The target is a YjcQ family protein from Faecalibaculum rodentium, or possibly one domain of it: MYRKRKGSKSMAKDDYFVLVYKVLSYLYACLKKGKDVTPEMLDRHGPIFQGVPEKYYVYIFRNLIDGKYIKGPFIAEYEDKTEVWKVDESTITPEGISYLMDNSTIEKVKQFLKDIKDVVPGI

The starting binder is a 123-residue nanobody: QVQLQESGGGLVQAGGSLRLSCAASERTLSNYNMGWFRQAPGREREFLAQITKNLGTTYYAESVKDRTTISRDNAKNTVYLEMNNLNADDTGIYFCAAFKRVSPNSNTIRVYWGQGTQVTVSS

Computed backbone of the complex, before any changes:
């Protein structure tokens, strides 16, 4: 009764796997095209992570690093704060490529790549 | 716990140079990678330069690479930042930082910040 509209195809923008696949597919596209990572694209306030709390942003990068899906960034811990440093140095690994290719959400990755073509040149 | 104290800040004329020092309270500064950051009013803290603990390899932010030098003197337990050809955009609080991995193979680093020293570039 609450929702009557048909055609609801929305996915939570902050869904863990959606955010991970956006990061990995962006990095893979950069790698394939020989393009440098755009710092704004992976920034906490950038297009991928808009509206995502800082703790969740850090959590996503920590898992990507610990899972060996990316390399380059560091988790920087100090007394009352944790940050991700060198985000623009992120590089997808073969493990990250395998993860991206084995996932059943390939349709979401394809749609995301179409959506960002107008925002990020060279994808 | 390492405690860091910056010195050498103050008022500098445009086109001039600055030389900052960062002294540690402990005599084990050689166990840390060292860096310099700065923060202009209303902006986020910006990386400037880093020097590694073992080989003394240096890294610089692209925006300041051509006019900046980081060095360390482990005997004096001190790290230095020299920057030439200053302009108004170089005004801010300059921070020394010490960092090391939380464990030998971790991609997590522990960061210790200094108190900061104000640098003001007059036109």
């Amino acid at each position: 009764m609450y929702r009557k509209r048909k055609g609801s195809k929305s996915m939570a923008k902050d869904d863990y796997f959606v955010l991970v696949y956006k990061v990995l597919s962006y990095l893979y596209a950069c790698l394939k095209k020989g393009k440098d990572v755009t710092p704004e694209m992976l920034d906490r306030h950038g297009p991928i992570f808009q509206g995502v709390p800082e703790k969740y942003y850090v959590y996503i990068f920590r898992n990507l690093i610990d899972g060996k899906y990316i390399k380059g960034p560091f988790i920087a811990e100090y007394e009352d704060k944790t940050e991700v440093w060198k985000v623009d140095e992120s590089t997808i690994t073969p493990e990250g490529i395998s993860y991206l290719m084995d996932n059943s959400t390939i349709e979401k990755v394809k749609q995301f790549l179409k959506d960002i073509k107008d925002v990020v040149p060279g994808i | 716990q390492v405690q860091l104290q910056e010195s050498g800040g103050g008022l500098v004329q445009a086109g001039g140079s600055l030389r900052l020092s960062c002294a540690a309270s402990e005599r084990t500064l050689s166990n840390y990678n060292m860096g310099w950051f700065r923060q202009a009013p209303g902006r986020e803290r910006e990386f400037l330069a880093q020097i590694t603990k073992n080989l003394g390899t240096t890294y610089y932010a692209e925006s300041v690479k051509d006019r900046t030098t980081i060095s360390r003197d482990n005997a004096k337990n001190t790290v230095y930042l020299e920057m030439n050809n200053l302009n108004a955009d170089d005004t801010g609080i300059y921070f020394c930082a010490a960092f090391k991995r939380v464990s030998p193979n971790s991609n997590t680093i522990r960061v210790y910040w200094g108190q900061g020293t104000q640098v003001t570039v007059s036109s």

The site centers on the target's strand residues F74 to Y78 and W85, with R62, I65 and D66 on a helix and K86 and E89 in loops. The nanobody's CDR3 runs alongside the strand, with backbone hydrogen bonds from N107 to target I75, from I109 to I75 and E77, and from V111 to E77. Binder residues F37, F99, I109, V111 and W113 gather around target W85. Numbering is sequential along each chain, not by an antibody scheme.

All structures and effects on binding described here are computed, not measured. Each step changes the parent sequence, meaning the best design so far, and is compared with it.

## Step 1: Aromatics in CDR3

R110W/V111Y is predicted to be strongly deleterious, and the variant cannot be placed reliably on the target. In the parent, R110 grazes target E77, while V111 nestles against target Y78 and W85. Tyrosine may crowd that spot, and tryptophan removes a positive charge beside an acid.

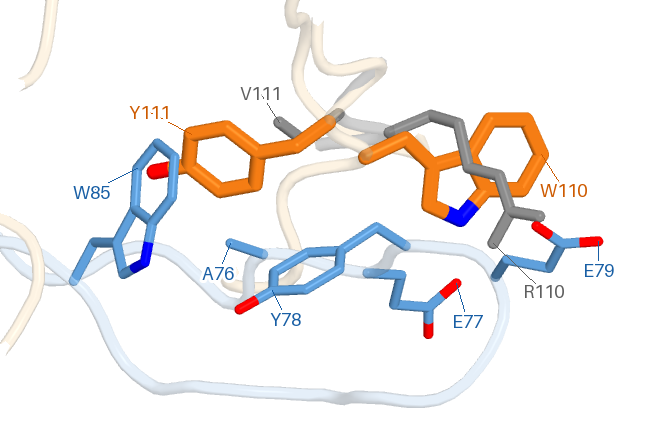
R110W/V111Y laid onto the parent's pose near target E77, Y78 and W85, with old side chains in gray, new ones in orange and target residues in blue. The close-ups each come from a single predicted structure, whose polar contacts are dashed; the text follows the consensus of the predictions, so the two can differ.

## Step 2: Along the paired strand

F99I/T108M/I109L/V111D is also predicted to be strongly deleterious, with no dependable binding pose. All four positions touch the target in the parent. Aspartate at 111 is a plausible culprit, since it puts a charge against the rings of target Y78 and W85, but its effect is not isolated.

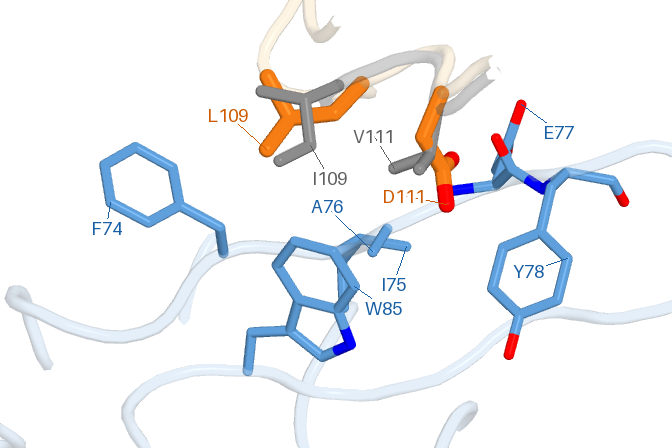
I109L and V111D laid onto the parent's pose beside target F74 to Y78 and W85.

## Step 3: Proline and glycine

R101P/N107G is predicted to be neutral, so the parent stays. The binder loses R101's faint touch on target F74 and N107's contact with I65, and I109 slips off target A76 and W85. Glycine still makes the hydrogen bond to target I75, which needs only a backbone.

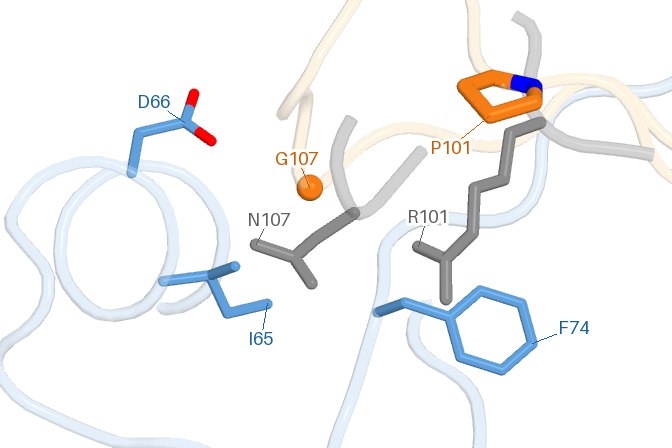
R101P and N107G near target I65, D66 and F74.

## Step 4: More polar side chains

The combination F99H/T108S/I109L/R110Q is predicted to be strongly deleterious and leaves the pose uncertain. Histidine offers target W85 a more polar ring, serine drops a methyl group beside I75, leucine reshapes the contact with F74 and A76, and glutamine removes the charge near E77. Any of these could contribute.

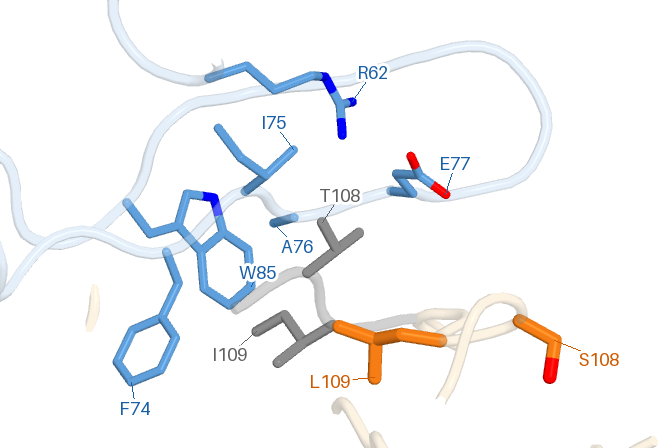
T108S and I109L laid onto the parent's pose near target R62, F74 to E77 and W85.

## Step 5: Lysines for arginines

F99I/R101K/N107S/R110K is predicted to be neutral and is not carried forward. Binder positions 99, 101 and 107 give up their side-chain contacts with target W85, F74 and I65, respectively. Meanwhile, K110 lies against target E77 and forms a salt bridge, which may offset those losses.

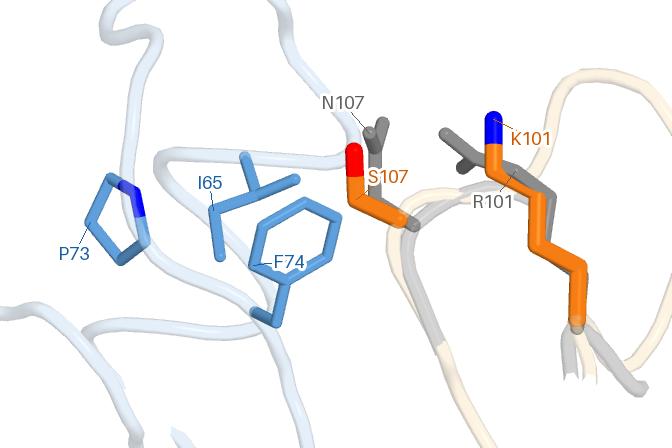
R101K and N107S near target I65, P73 and F74.

## Step 6: Bulk along the strand

V102R/I109W/R110I/V111M is predicted to be strongly deleterious, giving no trustworthy complex. Binder V102 has no lasting contact to lose. The other changes enlarge both side chains facing target A76 and W85 and remove the charge beside E77, perhaps more than the paired strands can absorb together.

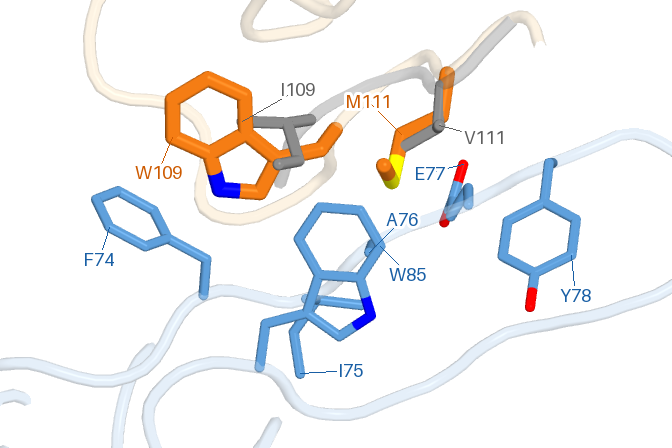
I109W and V111M laid onto the parent's pose beside target F74 to Y78 and W85.

## Step 7: Trimming side chains

For F99G/I109S/R110N/V111I, the effect is predicted to be strongly deleterious, and the binder's placement becomes unreliable. Glycine and serine strip away much of the nonpolar surface that meets target F74 and W85. The extra carbon at 111 is unlikely to make up for that.

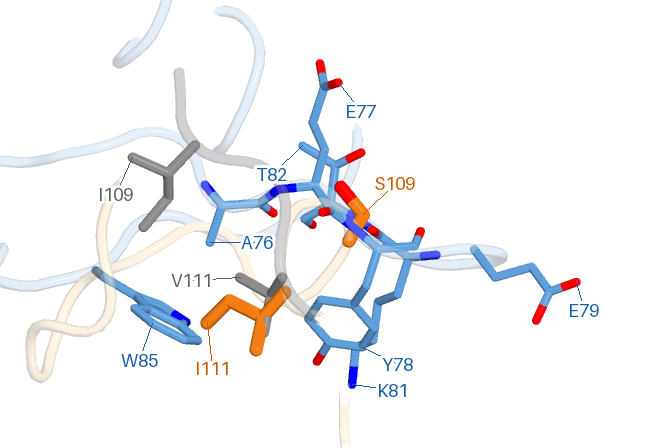
I109S and V111I laid onto the parent's pose near target A76, E77, Y78 and W85.

## Step 8: CDR2 and CDR3

G56N/N107S is predicted to be deleterious. Serine keeps the backbone bond to target I75 but loses I65, while CDR2 position 56 has no persistent contact either way. N107S was part of the neutral step 5, so either it was compensated there or G56N carries a cost the contacts do not reveal.

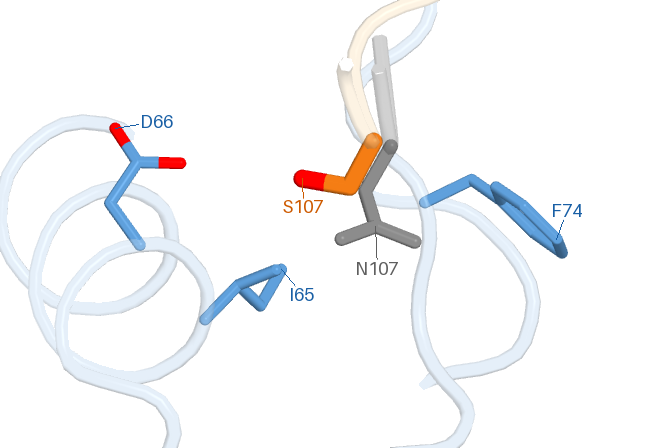
N107S near target I65, D66 and F74.

## Step 9: CDR1 and position 99

M34V/F99Y is predicted to be beneficial, and the variant becomes the parent sequence. Tyrosine rests against target W85 as phenylalanine did, and CDR1 position 34 stays out of contact, so neither obviously explains the gain. In this new parent, binder R110 forms a salt bridge with target E77, R101 leans on F74 and V111 also reaches A76.

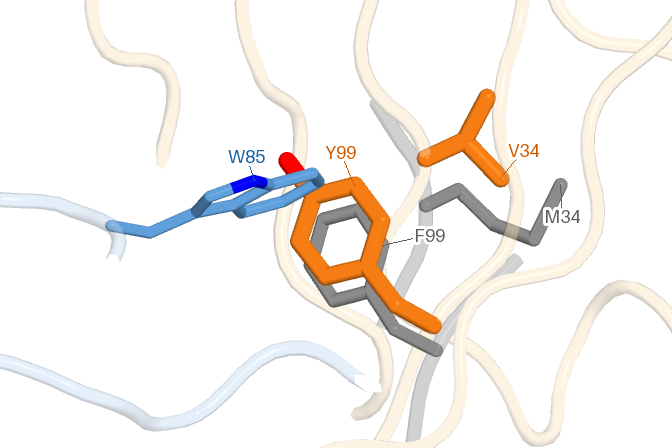
M34V and F99Y, shown with target W85.

## Step 10: Rings for arginines

R101W/R110Y is predicted to be strongly deleterious, with the pose left in doubt. Tyrosine cannot reproduce R110's salt bridge to target E77, and tryptophan may fit poorly where R101 meets F74. Arginine itself seems dispensable at 101, given steps 3 and 5.

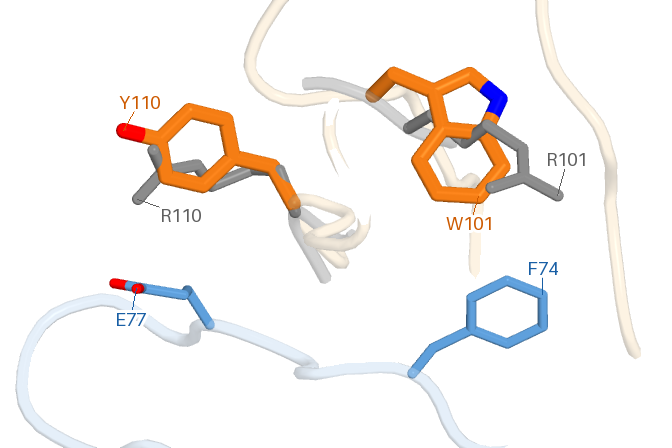
R101W and R110Y near target F74 and E77.

## Step 11: A pair of threonines

N107T/R110T is predicted to be deleterious. T107 preserves both the contact with target I65 and the backbone bond to I75. T110, short and uncharged, only brushes target E77, making the lost salt bridge the likelier cause.

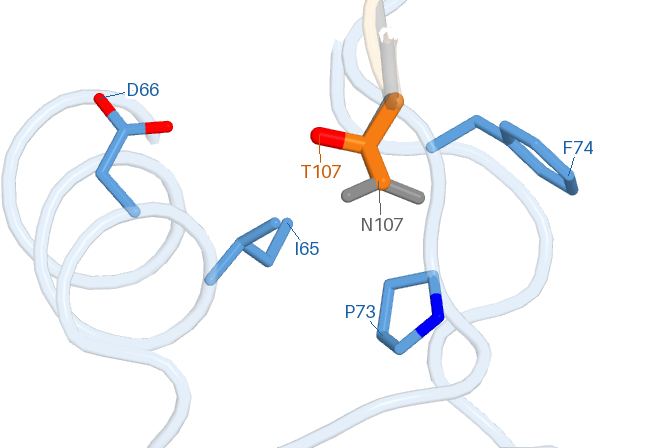
N107T near target I65, D66, P73 and F74.

## Step 12: Moving an arginine

Y99F/N107R/R110H/V111I is predicted to be strongly deleterious and yields no convincing pose. Y99F merely restores the starting residue. Histidine, mostly uncharged, is a poor substitute for arginine opposite target E77, and the larger residues at 107 and 111 may crowd target I65 and Y78.

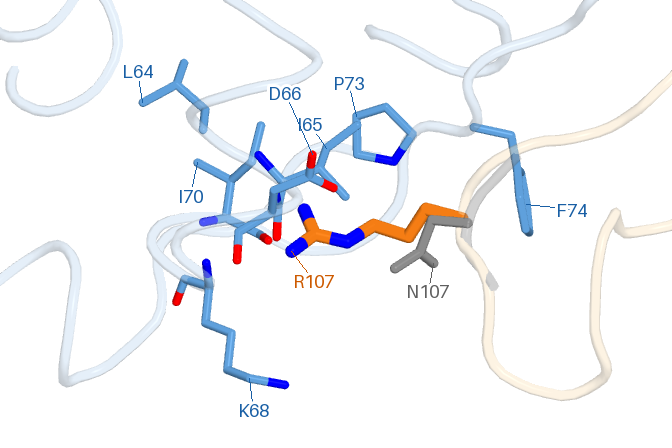
N107R laid onto the parent's pose near target I65, D66, P73 and F74.

## Step 13: Around the target's tryptophan

The pair Y99R/I109T is predicted to be strongly deleterious, and the complex is no longer modeled with confidence. Both parent residues contact target W85. Trading a ring for a charged chain, and isoleucine for a smaller polar residue, probably weakens this hydrophobic cluster.

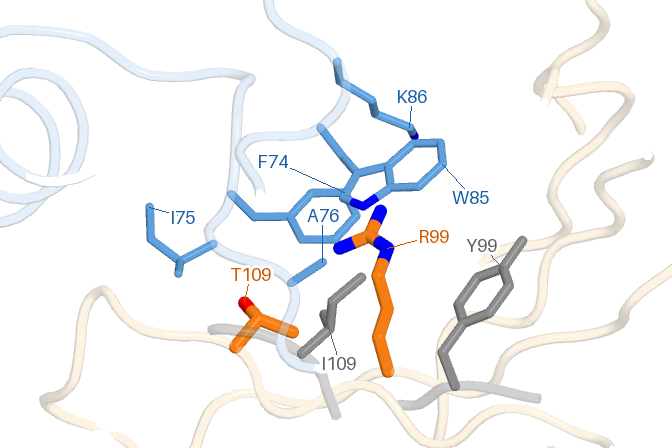
Y99R and I109T near target F74, A76, W85 and K86.

## Step 14: Positions 99 and 108

Y99W/T108S is predicted to be deleterious. W99 keeps the contact with target W85, but S108 only skims target R62, I75 and E77, whereas threonine sat firmly against the latter two. Binder R110 also loses its salt bridge, suggesting that threonine's methyl group helps organize this stretch.

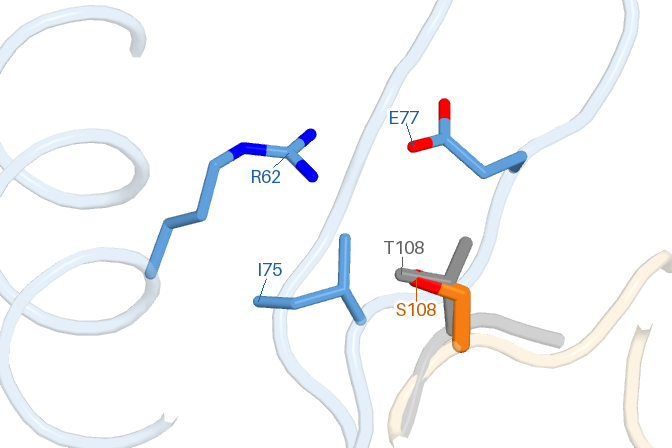
T108S near target R62, I75 and E77.

## Step 15: CDR2 and CDR3 together

Q50D/T57P/Y99W/R101P is predicted to be beneficial, and all four changes pass into the parent sequence. In CDR2, D50 makes a salt bridge with target K86, where glutamine had no regular partner. W99 stays against target W85, P101 gives up F74, and P57 makes no lasting contact. The new charge pair is an appealing explanation, though it is not tested alone. Y99W's presence here also points suspicion toward T108S in step 14.

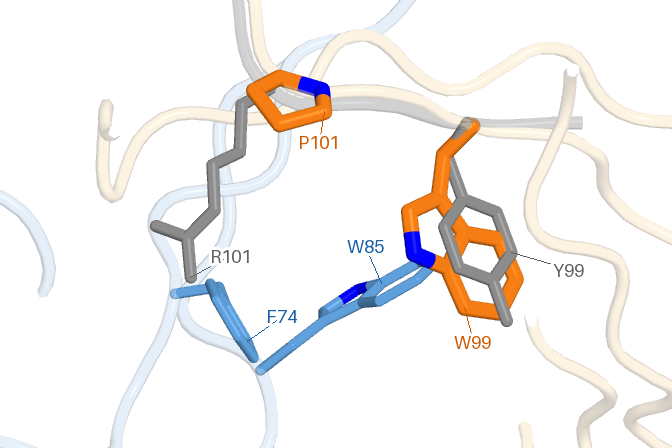
Y99W and R101P near target F74 and W85.

## Step 16: Histidines and an acid

Y59H/N107M/T108D/V111H is predicted to be strongly deleterious, without a reliable pose. Binder Y59 only grazes target K86 and E89, so the CDR3 changes seem more consequential. Aspartate at 108 may repel target E77, and histidine brings a polar ring into valine's niche among target A76, Y78 and W85.

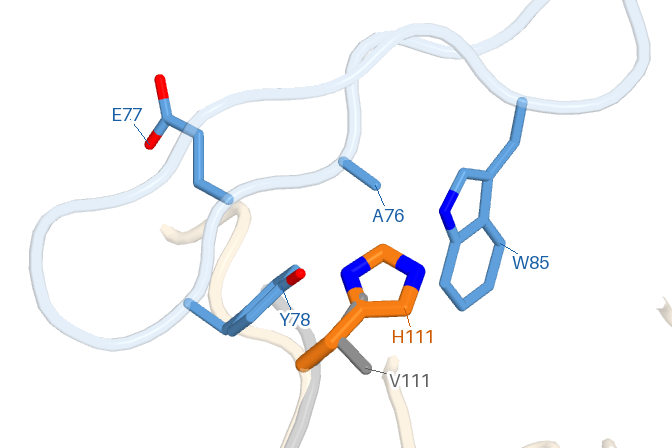
V111H laid onto the parent's pose near target A76, E77, Y78 and W85.

## Step 17: Reworking the strand

N107V/I109T/R110L/V111Y is predicted to be strongly deleterious, and the binder finds no well-defined position. Leucine cannot form the salt bridge to target E77, threonine offers less to F74 and W85, and tyrosine may overfill the space beside Y78. Their separate costs are unknown.

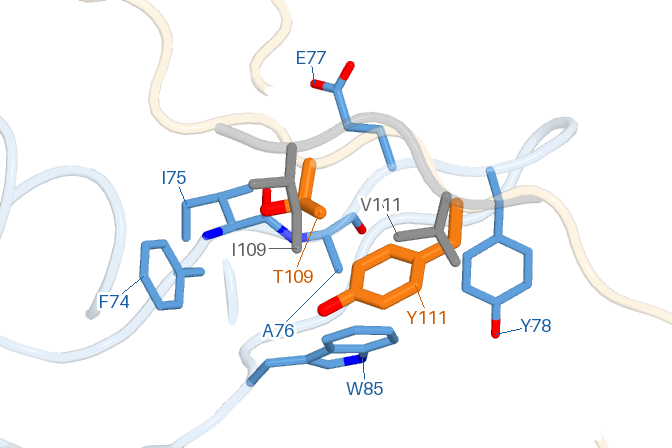
I109T and V111Y laid onto the parent's pose beside target F74 to Y78 and W85.

## Step 18: CDR1 and position 109

N33D/I109Y is predicted to be beneficial, and both changes are kept. Y109 retains the backbone bonds to target I75 and E77 and the contact with F74, but no longer meets A76 or W85. Elsewhere, binder W99 now reaches target F74, N107 hydrogen-bonds to D66, and T108 hydrogen-bonds to R62. The tyrosine may reseat CDR3, although D33 could contribute without touching the target.

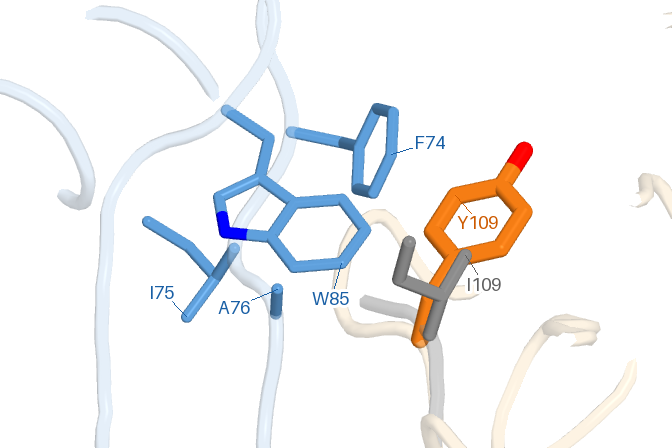
I109Y near target F74, I75, A76 and W85.

## What the target wants

The best design is the one from step 18. It carries N33D/M34V/Q50D/T57P/F99W/R101P/I109Y and is predicted to be a large improvement on the start, with a confidently modeled interface.

Its sequence is: QVQLQESGGGLVQAGGSLRLSCAASERTLSNYDVGWFRQAPGREREFLADITKNLGPTYYAESVKDRTTISRDNAKNTVYLEMNNLNADDTGIYFCAAWKPVSPNSNTYRVYWGQGTQVTVSS

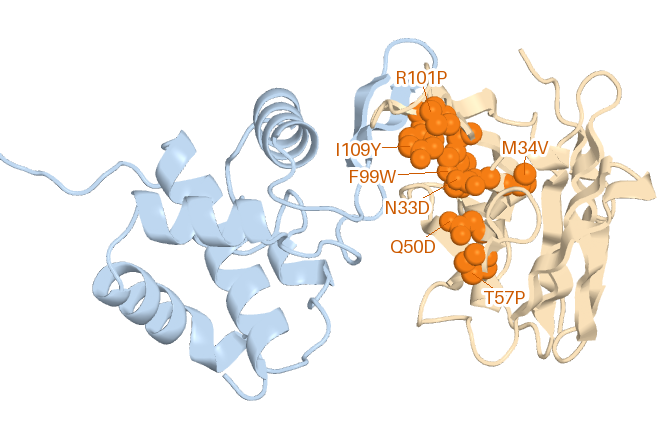
The final complex, with the target in pale blue, the binder in pale orange and side chains that differ from the start as orange spheres.

The predictions favor a CDR3 whose backbone at 107, 109 and 111 pairs with target I75 and E77, flanked by nonpolar side chains. Framework F37 and W113 and an aromatic at 99 cover target W85, while tyrosine at 109 joins W99 against F74. Valine is the safest choice at 111: every replacement appears in a strongly deleterious variant, though always with other changes.

Around this core, the predictions favor complementary polar groups: a positive residue at 110 for target E77, aspartate at 50 for K86, asparagine at 107 for I65 and D66, and threonine at 108 for R62, I75 and E77. Binder Y59 adds a contact with target E89.

Since no change is tested alone, the cautions are inferences too. The predictions argue against removing the charge at 110, replacing T108, putting a small polar residue at 109, or placing a large or charged one at 111.